A tryptophan stands out on a helical patch of serine acetyltransferase from Bacteroides, offering its broad ring beside a stretch of leucines and phenylalanines. What does an 85-residue minibinder need in order to cover such a surface?

The target sequence: MVVEILHASQWCHKHKFRVGEKLFDGLMHLLCAADIRGCSDIHPSVSFSHGAHGVIINKDAIIGEKCIIGAKVTLGNAFPHGGAPRLGKYVYVGVGAFIGGNIKVADYVVVGANSVLTKDVLEPEVIVAGVPAKVIRKLTDEEKRMLEW

The starting binder: LIKKLIKSMKEFKKVMKEVMKDKKKGKNKKKKKVNVKKLRKAFNKFEKMVRKFMKRNGKGARKILRLLREMRKDMEEMIKEIEKA

Here is the predicted structure of the unmutated complex.
Amino acid sequence: MVVEILHASQWCHKHKFRVGEKLFDGLMHLLCAADIRGCSDIHPSVSFSHGAHGVIINKDAIIGEKCIIGAKVTLGNAFPHGGAPRLGKYVYVGVGAFIGGNIKVADYVVVGANSVLTKDVLEPEVIVAGVPAKVIRKLTDEEKRMLEW
Amino acid sequence: LIKKLIKSMKEFKKVMKEVMKDKKKGKNKKKKKVNVKKLRKAFNKFEKMVRKFMKRNGKGARKILRLLREMRKDMEEMIKEIEKA
Repeated sequence: MVVEILHASQWCHKHKFRVGEKLFDGLMHLLCAADIRGCSDIHPSVSFSHGAHGVIINKDAIIGEKCIIGAKVTLGNAFPHGGAPRLGKYVYVGVGAFIGGNIKVADYVVVGANSVLTKDVLEPEVIVAGVPAKVIRKLTDEEKRMLEW
Repeated sequence: LIKKLIKSMKEFKKVMKEVMKDKKKGKNKKKKKVNVKKLRKAFNKFEKMVRKFMKRNGKGARKILRLLREMRKDMEEMIKEIEKA
């Protein structure tokens, strides 16, 4: 349901069907309890676990190919600085994580559940976790393959 | 119920794409009339499904129902353009 509503809103946005875009964004909010808008640069292959419940994605965030976004994830600003996160490919964002600010997250990064990430993660294939989030380790080859769904 | 809403969304989007292609290509009048009929039918089904969900949501329902009316108005204006050609 989430991805179908999102893709309908994105299609409306692309074709400047503004009323349709607002309708589908409204349905996303009302039916999925999520703030995910069709104007967002979210690759069509992105998936949302647990029906995207409580997900908030700033309209200026960029989410690359094959990312997985957990429930209650926020991609937002980081006061006092504006901007929104840019996620690469195959990024896994654990349930309840906050990623904030004009930051870049490299390909194959795993963000641990309930982590608060406000600084760039430029090294690919790492796990970051904690409050504030820090690099914990590299992914194993098996873990990398698990992200390639 | 939710599956029916998703199905009606997909069908409406599909028919809308077909109608937009007809508008640009200058298709014959019979095909345009069939596709306009399909578009109205698909929107009616989609609207019915959305209204069914809105019965449960007092505050959000008013905004969604207004947007449905506006969306129908926009669809009918596009149909006017197609029938004019």

All structures and binding outcomes here are computed predictions, not measurements. Every edit is to the binder, and each variant is compared with the baseline, the best design so far.

## Positions 46, 50 and 70

Does changing Phe46 to Met, Val50 to Met and Glu70 to Tyr impair binding? Yes, predicted binding is badly impaired. In the baseline, Phe46 rests on target Leu23 and Phe24, Glu70 meets target Val19, and Val50 has no steady partner. The variant cannot be placed reliably, perhaps because a flexible methionine substitutes poorly for a flat ring.

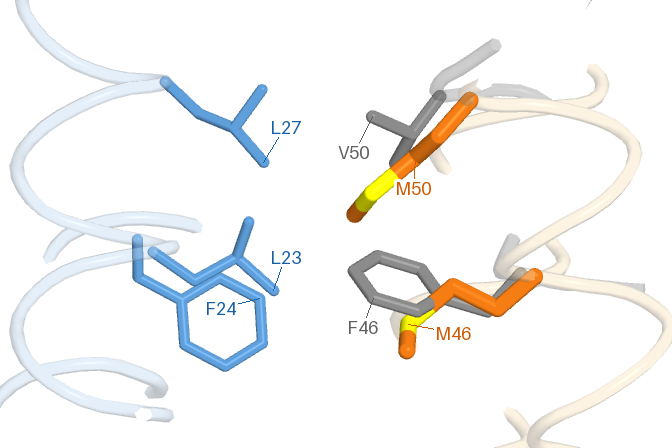
Phe46 to Met and Val50 to Met near target Leu23, Phe24 and Leu27, with old side chains gray, new ones orange and target residues blue. Here and below, any dashes link polar atoms that lie close in one sampled model; a bond that most other predictions lack is treated as absent in the text.

## Positions 10, 13, 17 and 54

What happens if we take Lys10 to Pro, Lys13 to Tyr, Lys17 to Arg and Met54 to Gln? Modelled binding gets much weaker, with no dependable pose. The three lysines lay against target Glu4 and Trp11, and Met54 against target Leu30. Proline is a natural suspect, since it interrupts a helix's backbone hydrogen bonds, but its effect is not isolated.

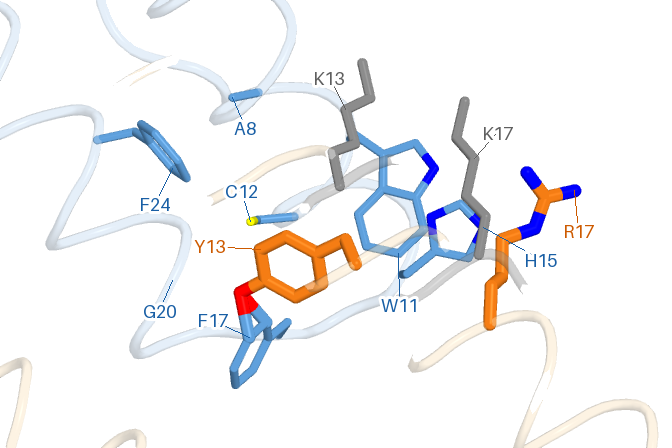
Lys13 to Tyr and Lys17 to Arg near target Trp11, His15 and Phe17.

## Positions 5, 13, 53 and 70

Can you tell me whether Leu5 to Lys, Lys13 to Glu, Phe53 to Met and Glu70 to Leu make a better binder? No, it is predicted to be far poorer, and its placement is uncertain. Phe53 and, marginally, Leu5 touched target Leu31, while Lys13 met target Trp11 and Glu70 target Val19. A new charge beside leucine and an acid beside tryptophan may both be poor matches.

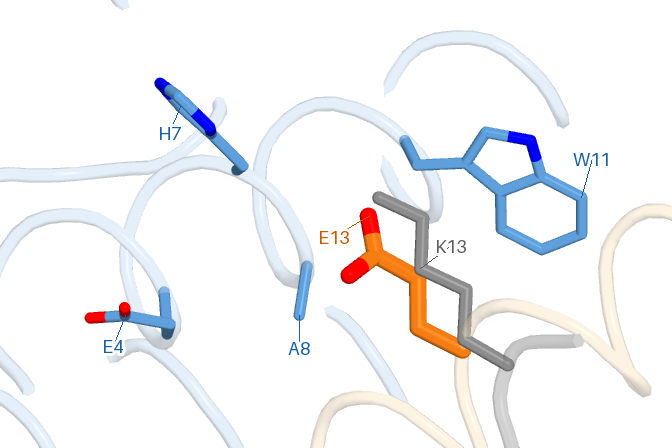
Lys13 to Glu near target Glu4, Ala8 and Trp11.

## Positions 16, 53, 64 and 74

How would you characterise Met16 to Tyr, Phe53 to Trp, Ile64 to Phe and Asp74 to Lys? Very unfavourable: computed binding suffers and no clear pose emerges. Met16 covered target Trp11 and Phe17, Phe53 met target Leu31, and Asp74 grazed target Val19. Ile64 nestled against target Leu23, Gly26 and Leu27. Three bulkier side chains at once may hold the helices off the surface.

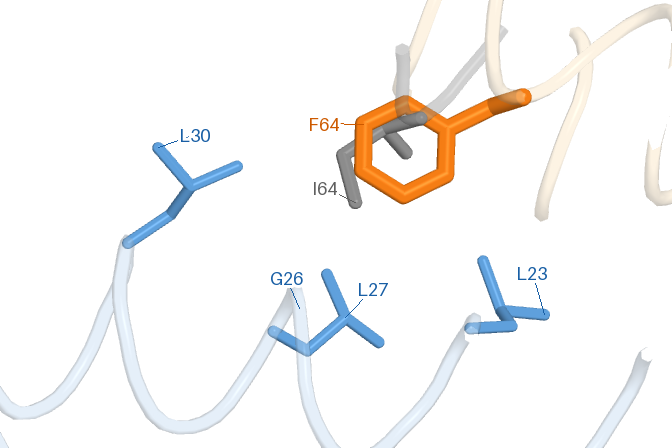
Ile64 to Phe near target Leu23, Gly26 and Leu27.

## Positions 9, 13 and 63

Is the combination of Met9 to Val, Lys13 to Phe and Lys63 to Arg an upgrade? Yes, a predicted upgrade, and all three edits enter the baseline. Where Lys13 touched only target Trp11, Phe13 also reaches target Ala8, Cys12 and Phe24. Val9 keeps target Phe24 but gives up Glu4 and Ile5, and Arg63 just brushes target Lys22 and Gly26. A ring covering nonpolar surface is the likeliest source of the gain, though the edits came together.

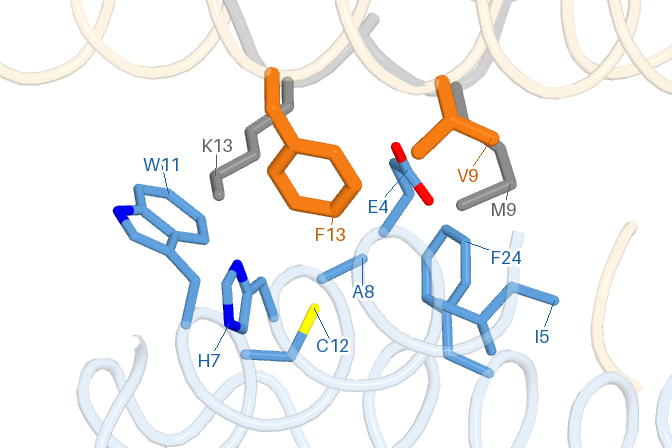
Lys13 to Phe and Met9 to Val near target Ala8, Trp11 and Phe24.

## Positions 2, 9, 17 and 47

Do Ile2 to Arg, Val9 to Phe, Lys17 to Gln and Glu47 to Asp impair binding? No, they improve modelled binding, and all four are carried forward. Val9 reached only target Phe24, whereas Phe9 adds target Glu4, Ile5 and Ala8, plausibly filling space that valine left empty. Arg2 and Gln17 keep their predecessors' partners, target Met1 and Trp11, and position 47 still has none.

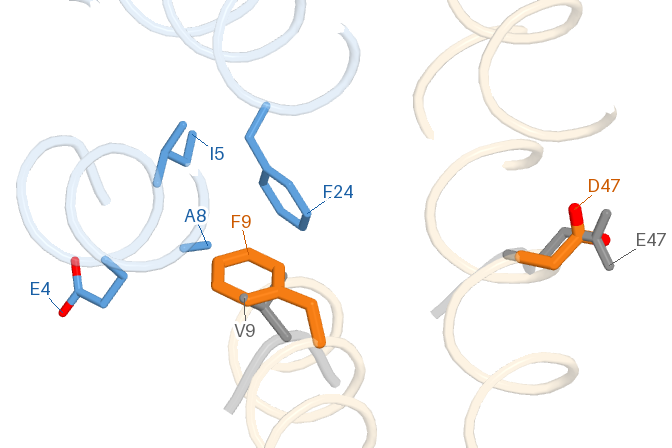
Val9 to Phe and Glu47 to Asp, with target Glu4, Ile5, Ala8 and Phe24.

## Positions 9, 17, 20 and 54

What if we go with Phe9 to Lys, Gln17 to Leu, Met20 to Trp and Met54 to Leu? Predicted binding weakens sharply, leaving no trustworthy pose. Gln17 and Met20 lay on target Trp11, and Met54 on target Leu30. Replacing Phe9 would put a charge where a ring covered target Ile5, Ala8 and Phe24, which is probably costly.

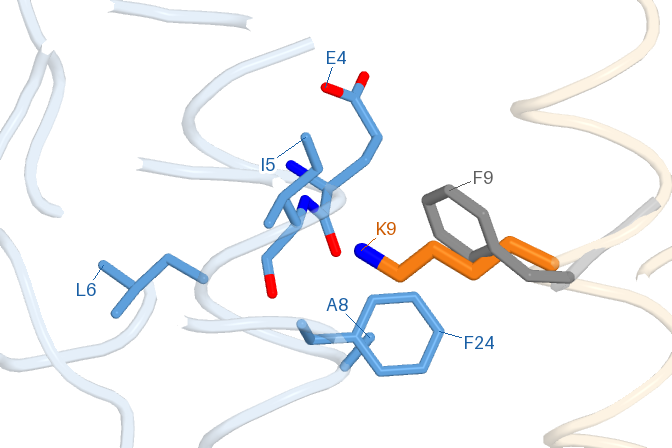
Phe9 to Lys, overlaid on the earlier pose, near target Ile5, Ala8 and Phe24.

## Positions 2, 20, 71 and 74

Would you expect a better binder from Arg2 to Lys, Met20 to Thr, Met71 to Leu and Asp74 to Ile? The prediction is a much poorer one. Lys2 still meets target Met1, but the short Thr20 keeps only target Trp11, losing His15 and Phe17. Leu71 trades target Gly20 for Phe17, and Ile74 settles on target Phe17 and Val19.

Elsewhere, binder Lys10 gains a salt bridge to target Glu4, while binder Phe13 loses target Cys12 and Phe24. These mixed changes do not clearly explain so large a drop.

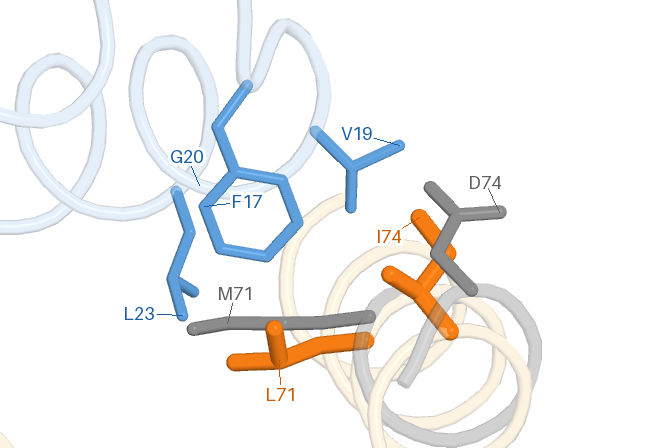
Met71 to Leu and Asp74 to Ile near target Phe17, Val19 and Gly20.

## Positions 13, 17, 46 and 57

What is the effect of Phe13 to His, Gln17 to Leu, Phe46 to Glu and Asn57 to Ser? Strongly unfavourable for computed binding, with no settled placement. Phe13 and Phe46 both lay against target Phe24, Gln17 touched target Trp11, and Asn57 had no regular contact. Making both rings' positions polar probably hurts, since polar groups shed water at a cost that a greasy surface cannot repay.

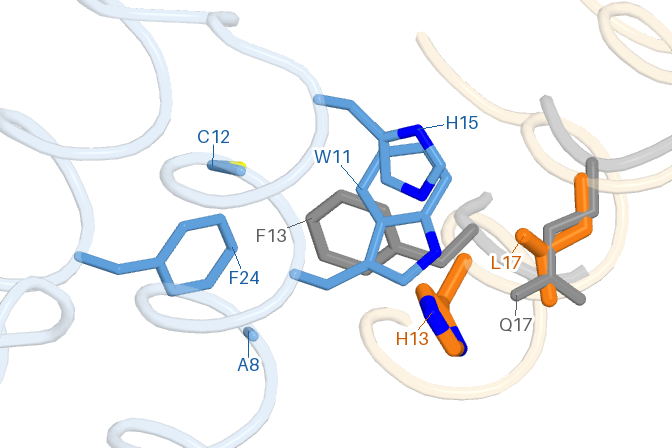
Phe13 to His and Gln17 to Leu, overlaid on the earlier pose, near target Trp11 and Phe24.

## Positions 2, 13, 53 and 67

Do Arg2 to Trp, Phe13 to Asn, Phe53 to Leu and Leu67 to Phe amount to an upgrade? No, a steep predicted downgrade. Asn13 retains only target Trp11, and Leu53 merely grazes target Leu27 and Leu31. Phe67 keeps target Lys22 and Leu23. Trp2 adds target Ile5 and Leu31, but apparently cannot make up for the two lost rings.

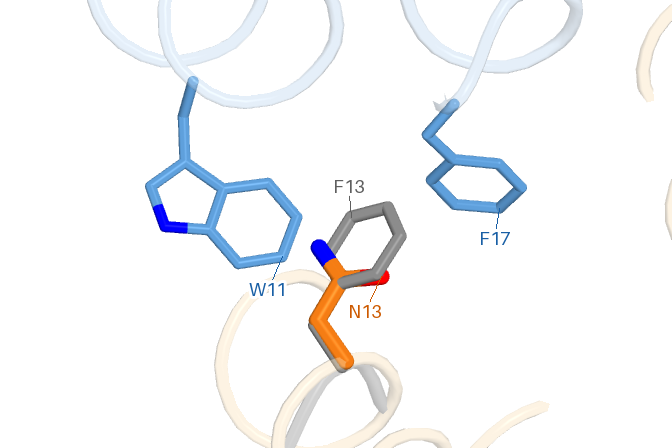
Phe13 to Asn near target Trp11 and Phe17, with the old binder overlaid on the new pose.

## Positions 17, 64, 67 and 70

Is binding impaired by Gln17 to Asp, Ile64 to Leu, Leu67 to Val and Glu70 to Trp? Yes, severely in the model, which finds no reliable pose. Gln17 met target Trp11, while the other three lined the target helix from Val19 to Leu30. An acid beside tryptophan may be unwelcome, and even swaps among aliphatic residues can spoil a fit.

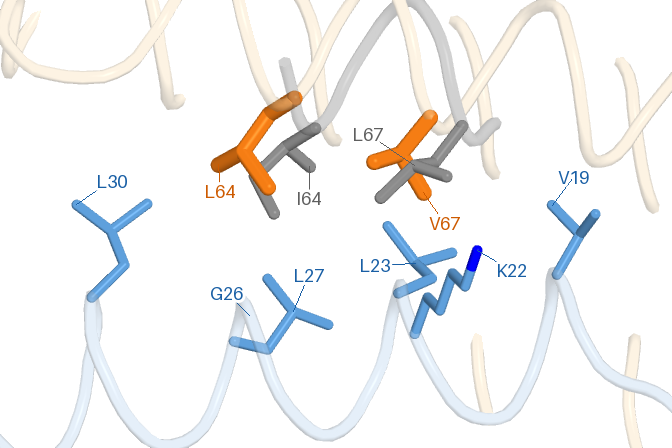
Ile64 to Leu and Leu67 to Val near target Lys22, Leu23 and Leu27.

## Positions 17, 63, 64 and 71

What becomes of binding with Gln17 to Leu, Arg63 to Lys, Ile64 to Arg and Met71 to Ile? It is expected to be far weaker, and the pose is unresolved. Gln17 touched target Trp11, Met71 target Gly20, and Arg63 very little. Ile64 sat among target Leu23, Gly26, Leu27 and Leu30, a nonpolar hollow that probably suits arginine's charge badly.

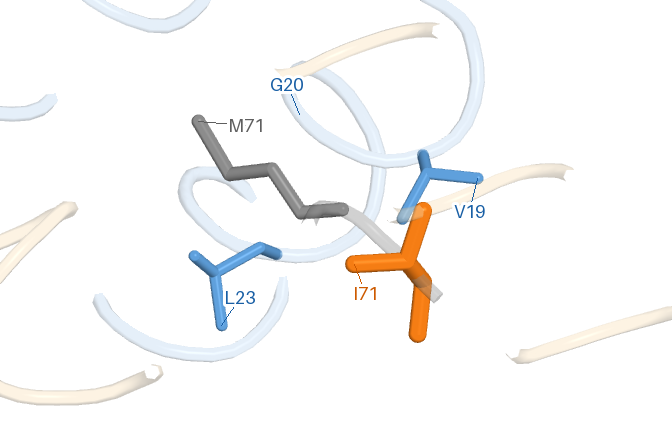
Met71 to Ile near target Val19, Gly20 and Leu23.

## Positions 5, 20, 64 and 70

Help me check this one: do Leu5 to Val, Met20 to His, Ile64 to Met and Glu70 to Leu beat the baseline? Yes, this is the better predicted binder, and it becomes the baseline. His20 keeps target Trp11, His15 and Phe17 and adds a hydrogen bond to that histidine. Val5 rests properly on target Leu31, Leu70 stays on target Val19, and Met64 holds target Leu23, Gly26 and Leu27 while releasing Leu30.

Unedited binder residues change partners too. Phe9 gains target Leu27, Phe12 gains target Phe24, and Lys10 pairs with target Glu4, while Ile6 loses target Glu4 and Phe13 loses target Cys12 and Phe24. The hydrogen bond may help, but no single edit can take the credit.

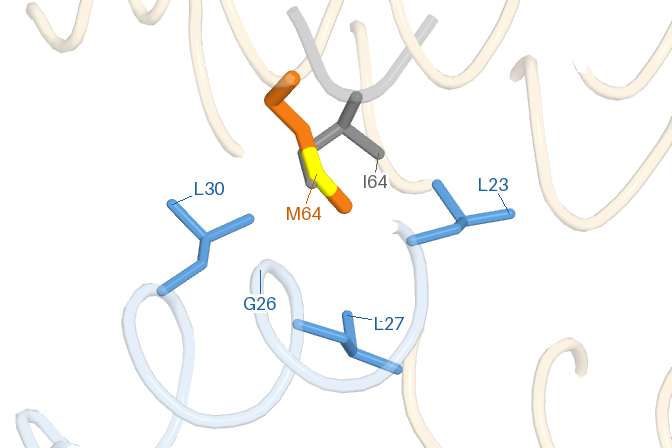
Ile64 to Met near target Leu23, Gly26, Leu27 and Leu30.

## Positions 33, 62 and 71

How should we describe Lys33 to Leu, Arg62 to Lys and Met71 to Glu? Neutral: modelled binding is about the same, and the baseline stays. Positions 33 and 62 have no steady contact before or after. Met71 touched target Val19 and Leu23. Glu71 keeps the latter and hydrogen-bonds to the backbone of target Gly20, which may offset the lost packing.

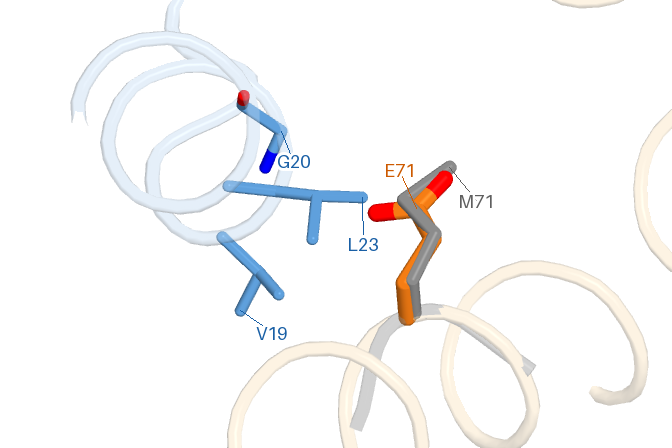
Met71 to Glu near target Val19, Gly20 and Leu23.

## Positions 10, 13, 53 and 67

Is it an upgrade to take Lys10 to Trp, Phe13 to Tyr, Phe53 to Gly and Leu67 to Tyr? No, a large computed downgrade, without a convincing pose. Trp10 cannot keep the salt bridge to target Glu4, and glycine leaves nothing to cover target Leu30 and Leu31. The tyrosines may also crowd their predecessors' partners, including target Ala8 and Leu23.

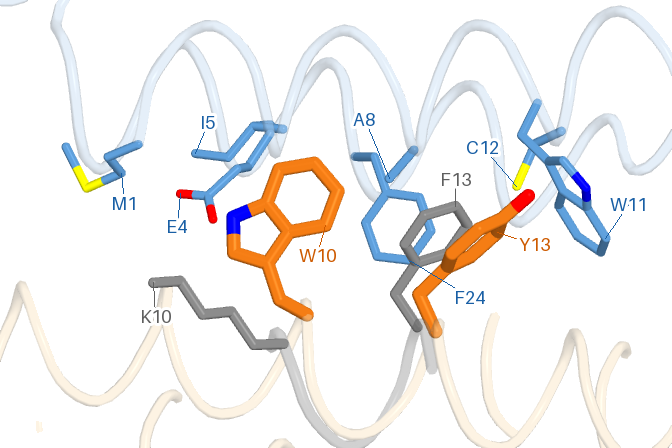
Phe13 to Tyr and Lys10 to Trp, overlaid on the earlier pose, near target Glu4, Ala8 and Trp11.

## Positions 5, 10, 12 and 53

Do Val5 to Ile, Lys10 to Ile, Phe12 to Trp and Phe53 to Arg harm binding? Yes, predicted binding falls greatly, and placement is doubtful. The partner for target Glu4 disappears again, and the side chains facing target Leu31 and Phe24 from positions 5 and 12 grow. Arg53 would put charge against target Leu30 and Leu31. Any of these could contribute.

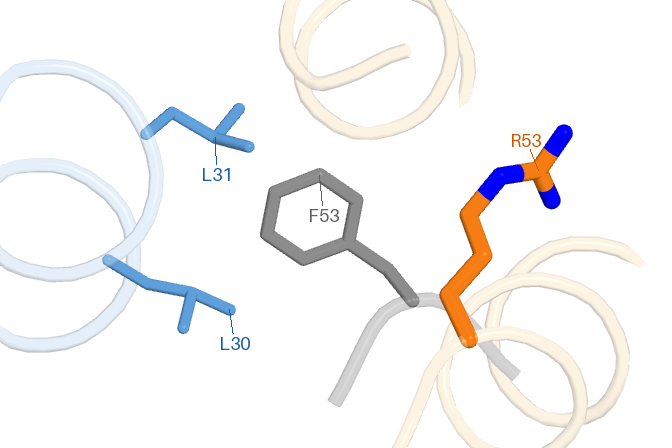
Phe53 to Arg, overlaid on the earlier pose, near target Leu30 and Leu31.

## Positions 9, 63 and 68

What happens with Phe9 to Trp, Arg63 to Glu and Leu68 to Tyr? Modelled binding gets much weaker, and no firm pose remains. Arg63 sat near the like charge of target Lys22, so glutamate looks helpful on paper. But Phe9 fitted among target Ile5, Ala8, Phe24 and Leu27, and Leu68 lay on target Leu23, where larger rings may lack room.

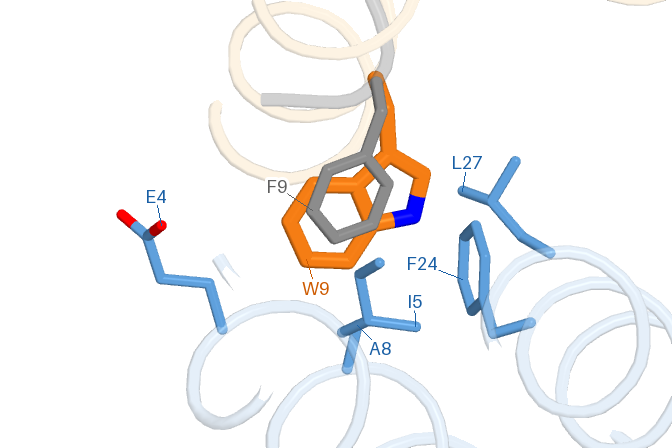
Phe9 to Trp, overlaid on the earlier pose, near target Ile5, Phe24 and Leu27.

## What this target wants

The best design comes from the variant carrying Val5, His20, Met64 and Leu70, which inherits Arg2, Phe9, Phe13, Gln17, Asp47 and Arg63. It is predicted to bind far better than the start, with a confidently modelled interface.

Its sequence: LRKKVIKSFKEFFKVMQEVHKDKKKGKNKKKKKVNVKKLRKAFNKFDKMVRKFMKRNGKGARRMLRLLRLMRKDMEEMIKEIEKA

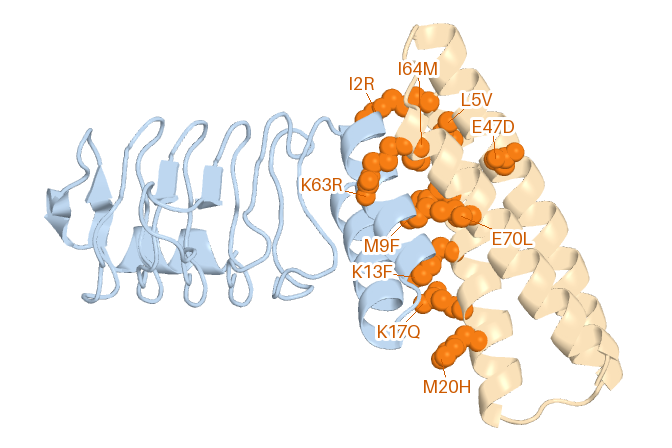
The final complex, with the target pale blue, the binder pale orange and side chains that differ from the start as orange spheres.

On the binder's first helix, the predictions favour phenylalanines at 9 and 13, together covering target Ile5, Ala8, Trp11 and Phe24. Polar contacts flank them, with Lys10 pairing with target Glu4 and His20 bonding to target His15. On the other helices, they favour keeping Phe46 and Phe53 against the target's leucines, and aliphatic side chains at 64, 67 and 68 around target Leu23. Position 71 appears to accept either methionine or glutamate.

The predictions argue against charged or small polar residues at 9, 13, 46, 53 and 64, proline within a helix, and enlarging several packed side chains at once. Because the edits always came in groups, each of these preferences remains an inference.